User: The target is a type II toxin-antitoxin system RelE/ParE family toxin from Pasteurellaceae.

Target sequence: MSGQQIERKPIHWIGSSLEDVKAFPDNIKRELGFDLDLVQQGLSPRDFKAMQNLGSGVMEIRVRDISGAYRLVYIAKLKKAIYCLHAFQKKTQKTSSQDLAVIKARYAALKELDDE

Starting nanobody, numbered sequentially along the chain: QVQLVESGGGLVQAGGSLRLSCAASGFISSDSYVAWFRRAPGKEREFVAAIFLSNDRTFYTDSVKGRFTISRDHAKNTVSLQMNSLRPEDTAVYYCATRVPFFGGIYWGQGTRVTVSA

Modelled complex:
Amino acid sequence: MSGQQIERKPIHWIGSSLEDVKAFPDNIKRELGFDLDLVQQGLSPRDFKAMQNLGSGVMEIRVRDISGAYRLVYIAKLKKAIYCLHAFQKKTQKTSSQDLAVIKARYAALKELDDE
Amino acid sequence: QVQLVESGGGLVQAGGSLRLSCAASGFISSDSYVAWFRRAPGKEREFVAAIFLSNDRTFYTDSVKGRFTISRDHAKNTVSLQMNSLRPEDTAVYYCATRVPFFGGIYWGQGTRVTVSA
């Protein structure tokens, strides 16, 4: 590619994660989309948290509005792509055991497939 | 299809001001954003500021907060970046970008050069 310059990693949506995001309110989808555009350029999203206890390089984008608090869990450190592992609305002060289990399972499966 | 054209770049002394404009030829959805990025010589492109068209929500990278203001002119279909208290470190080519609505990619302008002399 002539002229360009910033390489942009593609996004791979794991399991139902894309469908889950598509079900979020429109404003939340706009905010998440912007943050993912930053991540694809190697930049940090606006509001995030490292979730290293769930796996090396696991990060969580945090977005909220009047409808609630939403999370998109992803990995950007891997060579081939940005992997979106799980998206959910946070209904309580703690992430549910079901959501944590989904993240852990998808992380483990991903690590067996990726080369570094 | 959207084309973005930046303008307003130039040479300015440190402490001075410039106002950049990003004009769109074509439709930009209210579901989108317009963002400014910059690329200094020998450095990677970095995010500067963004404005969401649905609600005019704005965001800035830390190094420009309090000095730069992004805004839009609804009548002229333009987005502006007012840059005050400029520093030599702000020297870069500034690009505006937008997401094409409904499953599109990101469109970039050609950039406008800003040089801040000591």

Model: All structures and binding effects here are computed predictions, not measurements.

User: The first trial is F52L in the binder's CDR2, where F52 lies against target R30, E31, F34 and R46. What is the expected outcome?

Model: Binding is likely impaired, so the starting sequence remains the working design. L52 keeps only target F34. Binder P101 gains contact with target G33, and binder F102 with W13 and V21, but this apparently cannot replace the broad aromatic face.

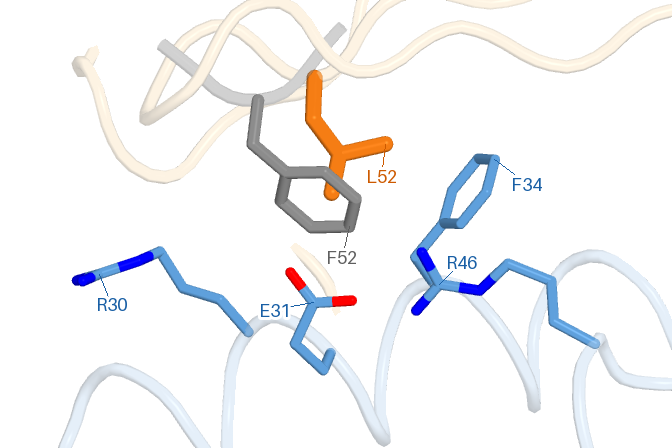
F52L with target R30, E31, F34 and R46, showing the old side chain in gray, the new in orange and target residues in blue. Dashes in these pictures mark polar contacts in a single prediction; the text goes by what most predictions agree on, which may be fewer bonds.

User: In CDR1, Y33 rests on target F34 and D37 and hydrogen-bonds to D37. How does Y33S alter recognition?

Model: Recognition is predicted to worsen. No reliable bound arrangement emerges, but serine is probably too short to supply tyrosine's packing or reach target D37.

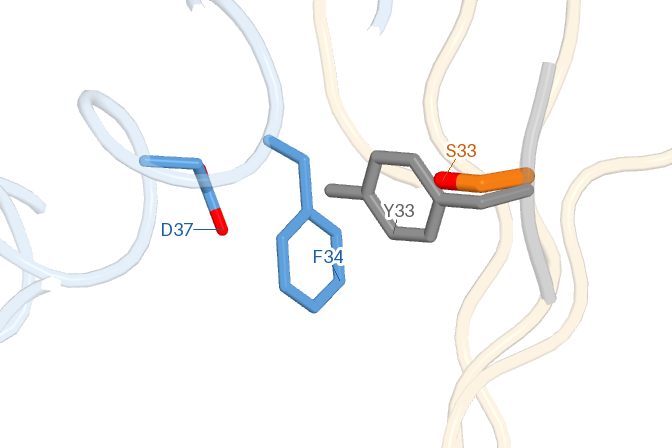
Y33S beside target F34 and D37.

User: S54 in CDR2 touches target R30. Does S54W retain less affinity than the working design?

Model: No, predicted affinity is about the same, and the substitution is not kept. W54 touches target E31 as well as R30, but the extra surface seems to bring no net benefit.

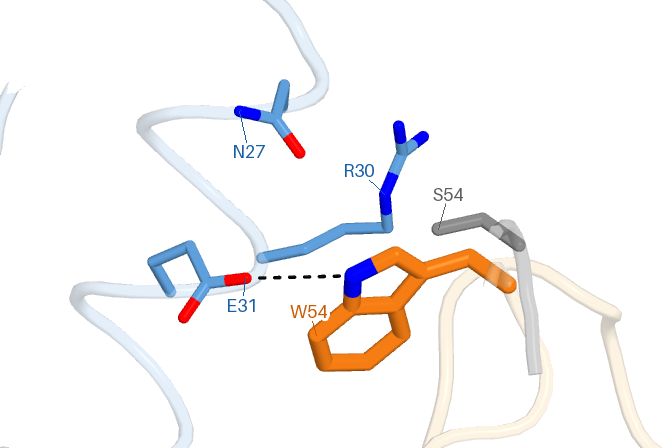
S54W with target N27, R30 and E31.

User: D31 in CDR1 lies against target R30 and forms a salt bridge with it, while binder F52 covers R30, E31, F34 and R46. Does D31Y+F52E weaken or strengthen the association?

Model: It is predicted to weaken it greatly, and the binder cannot be placed with confidence. Removing the salt bridge and putting an acid near target E31 could both hurt, though this trial cannot separate them.

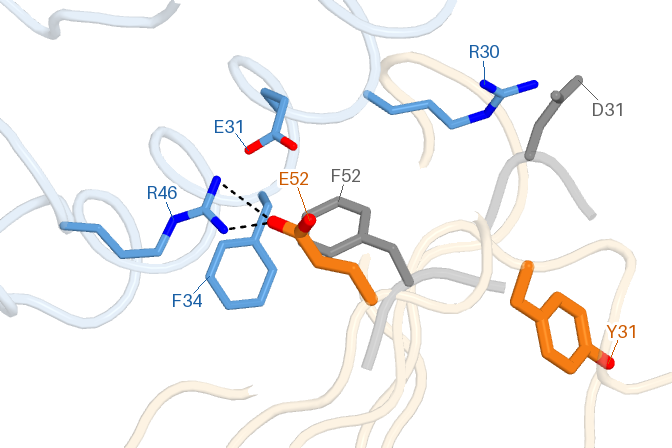
D31Y+F52E with target R30, E31, F34 and R46.

User: A50 in CDR2 sits against target F34. Say we introduce A50K: gain, loss or no real change?

Model: A large predicted loss, with no dependable model of the complex. A long, charged lysine probably fits poorly in the nonpolar space beside target F34.

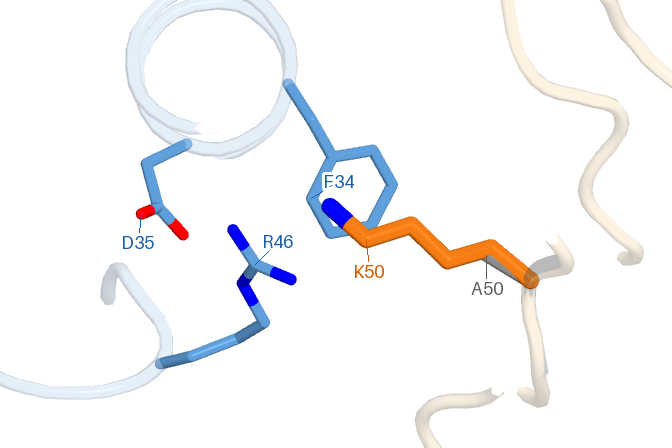
A50K laid onto the earlier design's pose, with target F34, D35 and R46.

User: Binder S54 touches target R30, and Y107 in CDR3 has no consistent target contact. Could S54A+Y107K give a tighter hold?

Model: Yes, the modelled hold is tighter, and this becomes the working design. A54 still meets target R30, and K107 finds no regular partner. Elsewhere, binder R57 now packs against target E31, and binder Y95 hydrogen-bonds to target Q4. The benefit may be indirect, and neither substitution can be credited alone.

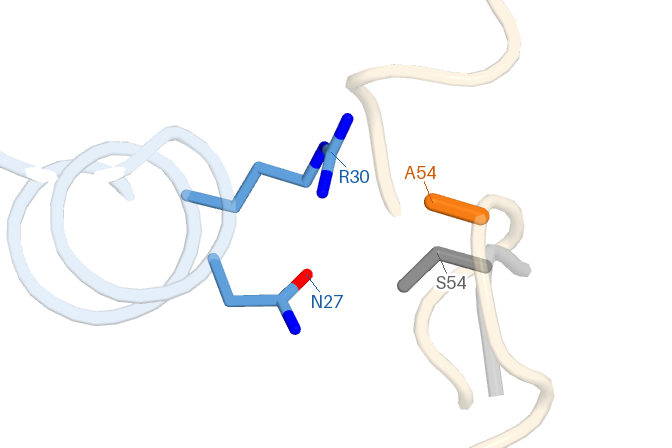
S54A with target N27 and R30.

User: Binder D31 pairs with target R30. R99 in CDR3 forms a salt bridge with target D37 and a hydrogen bond to the G33 backbone. What is expected of D31E+R99Y?

Model: Binding is likely much impaired, and the bound geometry is uncertain. Glutamate keeps the negative charge, whereas tyrosine cannot form the salt bridge to target D37. That makes R99Y the likelier cause, although the longer E31 on the binder could also contribute.

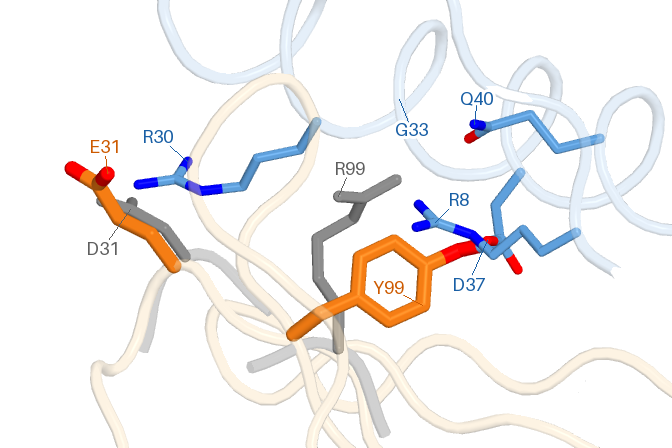
D31E+R99Y with target R8, R30, G33, D37 and Q40.

User: N55 in CDR2 only grazes target N27. What does N55Q do to recognition?

Model: Predicted recognition worsens sharply. Q55 makes no lasting target contact, and binder R57 loses its packing against target E31. The loop may be disturbed, but the contacts do not explain so large a drop.

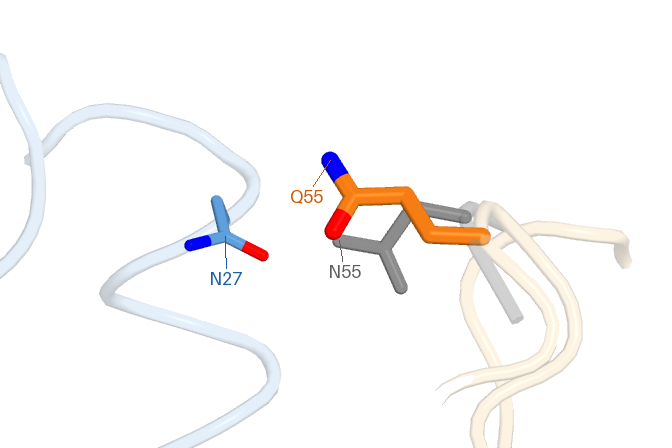
N55Q beside target N27.

User: Back at binder A50, which touches target F34, does A50V retain less affinity than the working design?

Model: No, it is predicted to hold more, and A50V is carried forward. V50 stays on target F34, which binder A35 now touches too. Binder R57 gains a hydrogen bond to the target R64 backbone and no longer sits near the like-charged target R46. Binder I106 meets target R8, while binder F52 loses target R30. Valine plausibly fills the space beside F34 better than alanine, without lysine's length or charge.

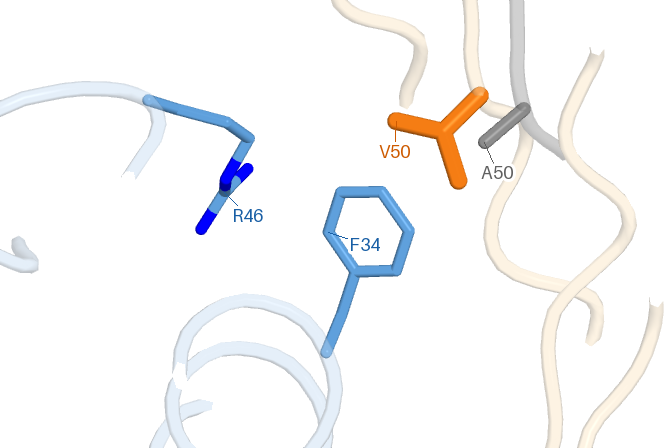
A50V with target F34 and R46.

User: Binder Y33 contacts target F34 and D37, hydrogen-bonding to the latter. Does Y33T weaken or strengthen the association?

Model: It weakens the computed association. T33 keeps target F34 but loses D37. Among other shifts, binder R57 and R99 lose their hydrogen bonds to the target backbone. As with serine, a hydroxyl on a short side chain seems unable to do tyrosine's job.

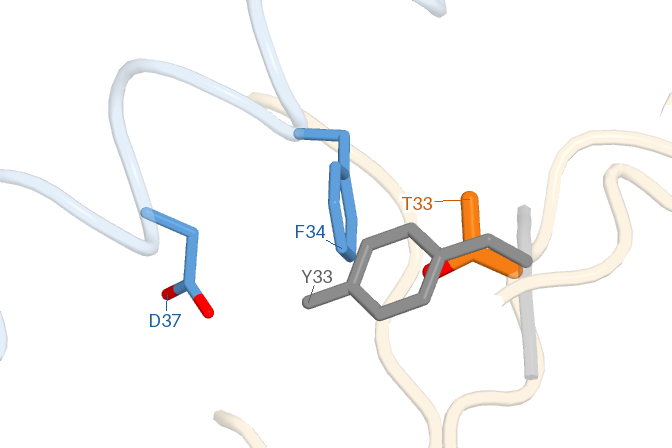
Y33T beside target F34 and D37.

User: Binder D31 has its salt bridge to target R30, and binder F52 now covers target E31, F34 and R46. With D31Y+F52W, is there a gain, a loss or no real change?

Model: A predicted loss. Y31 touches target D26 and R30, while W52 keeps the old ring's partners and adds packing and a backbone hydrogen bond at target R30. However, the salt bridge is gone, as is binder R57's bond to target R64. These losses may outweigh the added contacts, though neither substitution is tested alone.

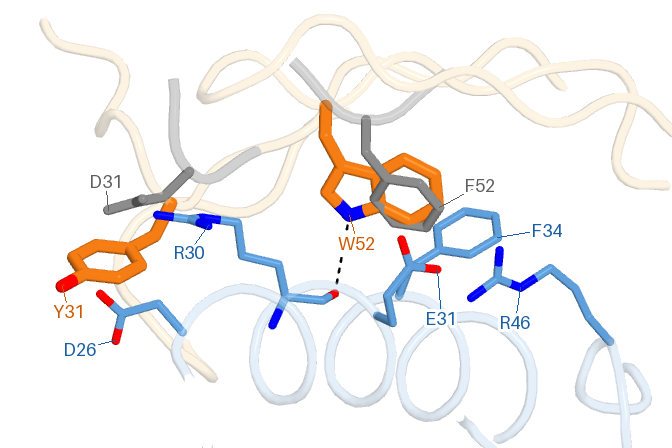
D31Y+F52W with target D26, R30, E31, F34 and R46.

User: G105 in CDR3 just brushes target R8. Could G105H tighten the hold?

Model: No, the expected hold stays similar, and G105 remains. H105 also only skims target R8, suggesting that this position has room for a side chain but offers histidine little to grip.

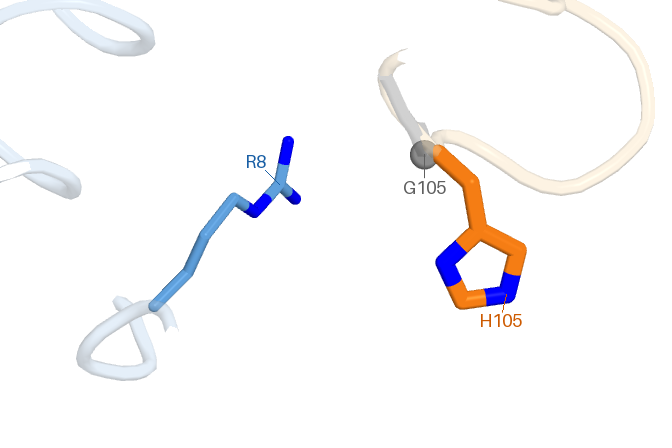
G105H beside target R8.

User: Binder F52 lies across target E31, F34 and R46. How is F52N expected to compare with the working design?

Model: It likely binds far worse, and no trustworthy placement emerges. A small polar amide presumably cannot cover this patch, consistent with leucine's milder setback and a preference for phenylalanine.

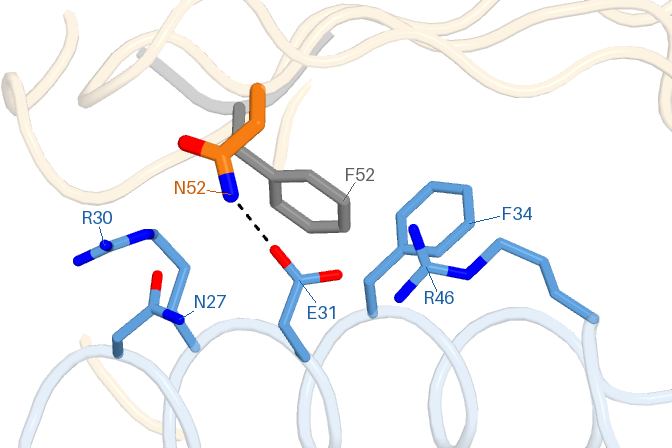
F52N with target N27, R30, E31, F34 and R46.

User: Binder R99 pairs with target D37, touches G33 and bonds to its backbone, and sits near the positive target R8. How does R99K alter recognition?

Model: Recognition is predicted to improve, so R99K joins the working design. K99 keeps the salt bridge and packs against target D37, giving up G33 but remaining near R8. Binder P101 now meets target R30 and G33, and binder F52 regains R30, while binder I106 leaves target R8. The slimmer cation may let CDR3 settle more snugly while preserving the charge pair.

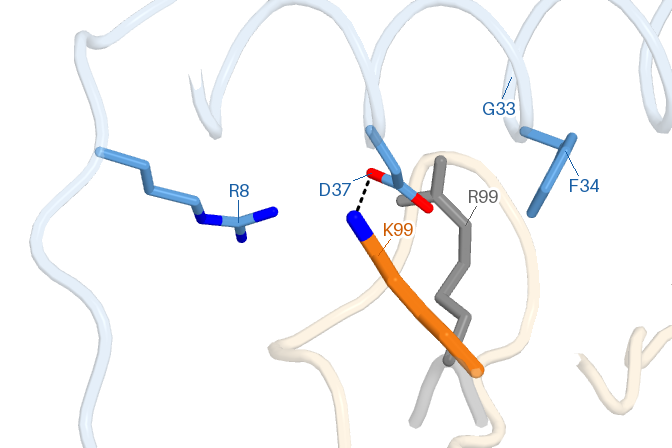
R99K with target R8, G33, F34 and D37.

User: G104 in CDR3 hydrogen-bonds through its backbone to target R8. Does G104Y retain less affinity?

Model: Yes, predicted affinity is lower. Y104 makes only glancing contact with target R8, and the hydrogen bond disappears. Glycine may allow a backbone shape that tyrosine cannot easily adopt.

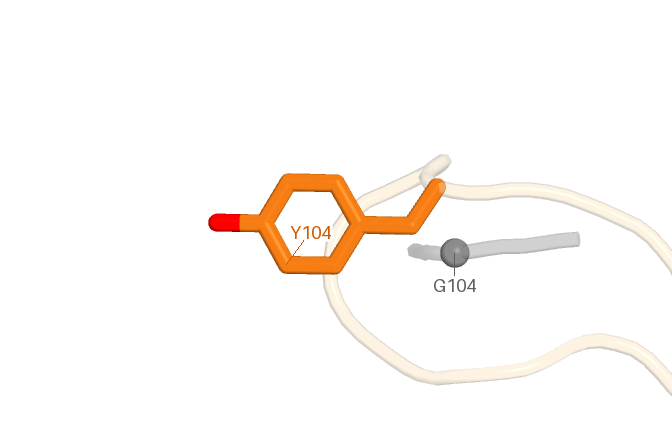
G104Y, with no target residue close enough to be drawn.

User: Binder Y33 touches target F34 and hydrogen-bonds to D37, while F102 in CDR3 nestles among target W13, K29, G33 and L36. Does Y33F+F102E weaken or strengthen the association?

Model: It greatly weakens the modelled association. F33 keeps target F34 but loses D37, and E102 has no stable contact. Binder P101 leaves target R30 and G33, and binder R45 loses its hydrogen bond to target Q41. Both the missing hydroxyl and a charge at a largely nonpolar site could be responsible.

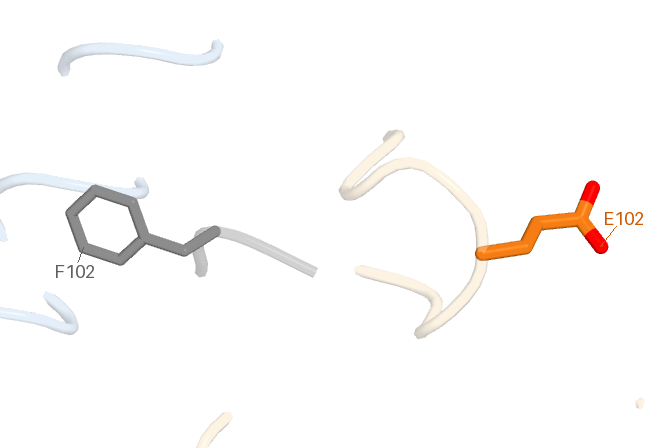
F102E, with the old binder laid onto the new pose and no target residue near enough to draw.

User: Suppose we make F102Y alone, changing the ring that meets target W13, K29, G33 and L36. Gain, loss or no real change?

Model: A large computed loss. Y102 does not stay in contact with the target, binder P101 loses target R30 and G33, and binder F52 loses R30. The site probably cannot accommodate the added hydroxyl, so this part of the loop shifts away, much as it does in the glutamate variant.

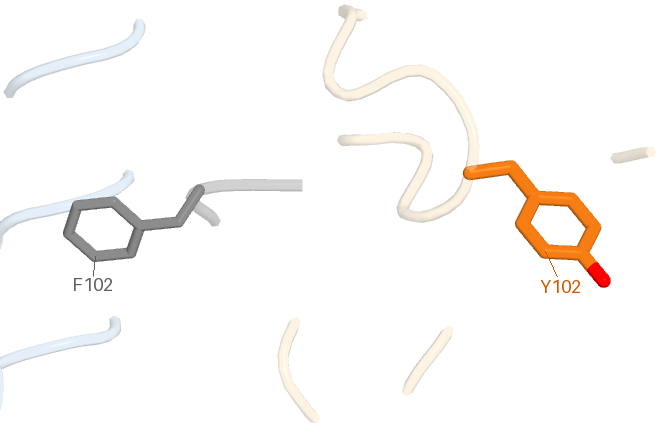
F102Y, with the old binder laid onto the new pose and no target residue within drawing range.

User: Which design is best overall?

Model: The one carrying A50V+S54A+R99K+Y107K. It is predicted to bind far better than the start, and its interface is modelled with confidence.

Final sequence: QVQLVESGGGLVQAGGSLRLSCAASGFISSDSYVAWFRRAPGKEREFVAVIFLANDRTFYTDSVKGRFTISRDHAKNTVSLQMNSLRPEDTAVYYCATKVPFFGGIKWGQGTRVTVSA

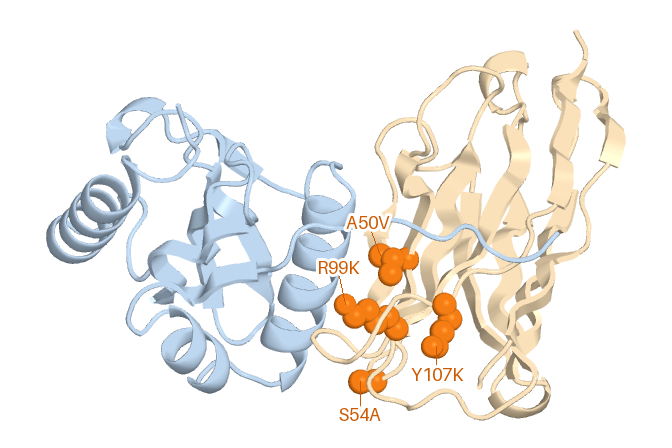
The whole final complex, with the target in pale blue, the binder in pale orange and side chains that differ from the start as orange spheres.

User: What does this target want from a binder?

Model: The predictions favor close nonpolar packing around F34 on the target's helix. On the binder, that means a compact valine at 50, phenylalanine at 52, and tyrosine at 33, which also reaches target D37. Framework F47 adds to this packing, while binder F37, R45 and W108 extend the interface toward target L38 and Q41.

Complementary charges flank that core: binder D31 pairs with target R30, binder R57 with target E31, and binder 99, preferably lysine, with target D37. In CDR3, the predictions favor phenylalanine at 102 against target W13 and L36, and glycine at 104 for its backbone bond to target R8.

Binder positions 54 and 105 tolerate the larger residues tried, without predicted gain. The changes to avoid are lysine at 50, short side chains at 33, smaller or polar ones at 52, added polarity at 102 and bulk at 104. Binder N55 is also best kept, despite how little of the target it touches.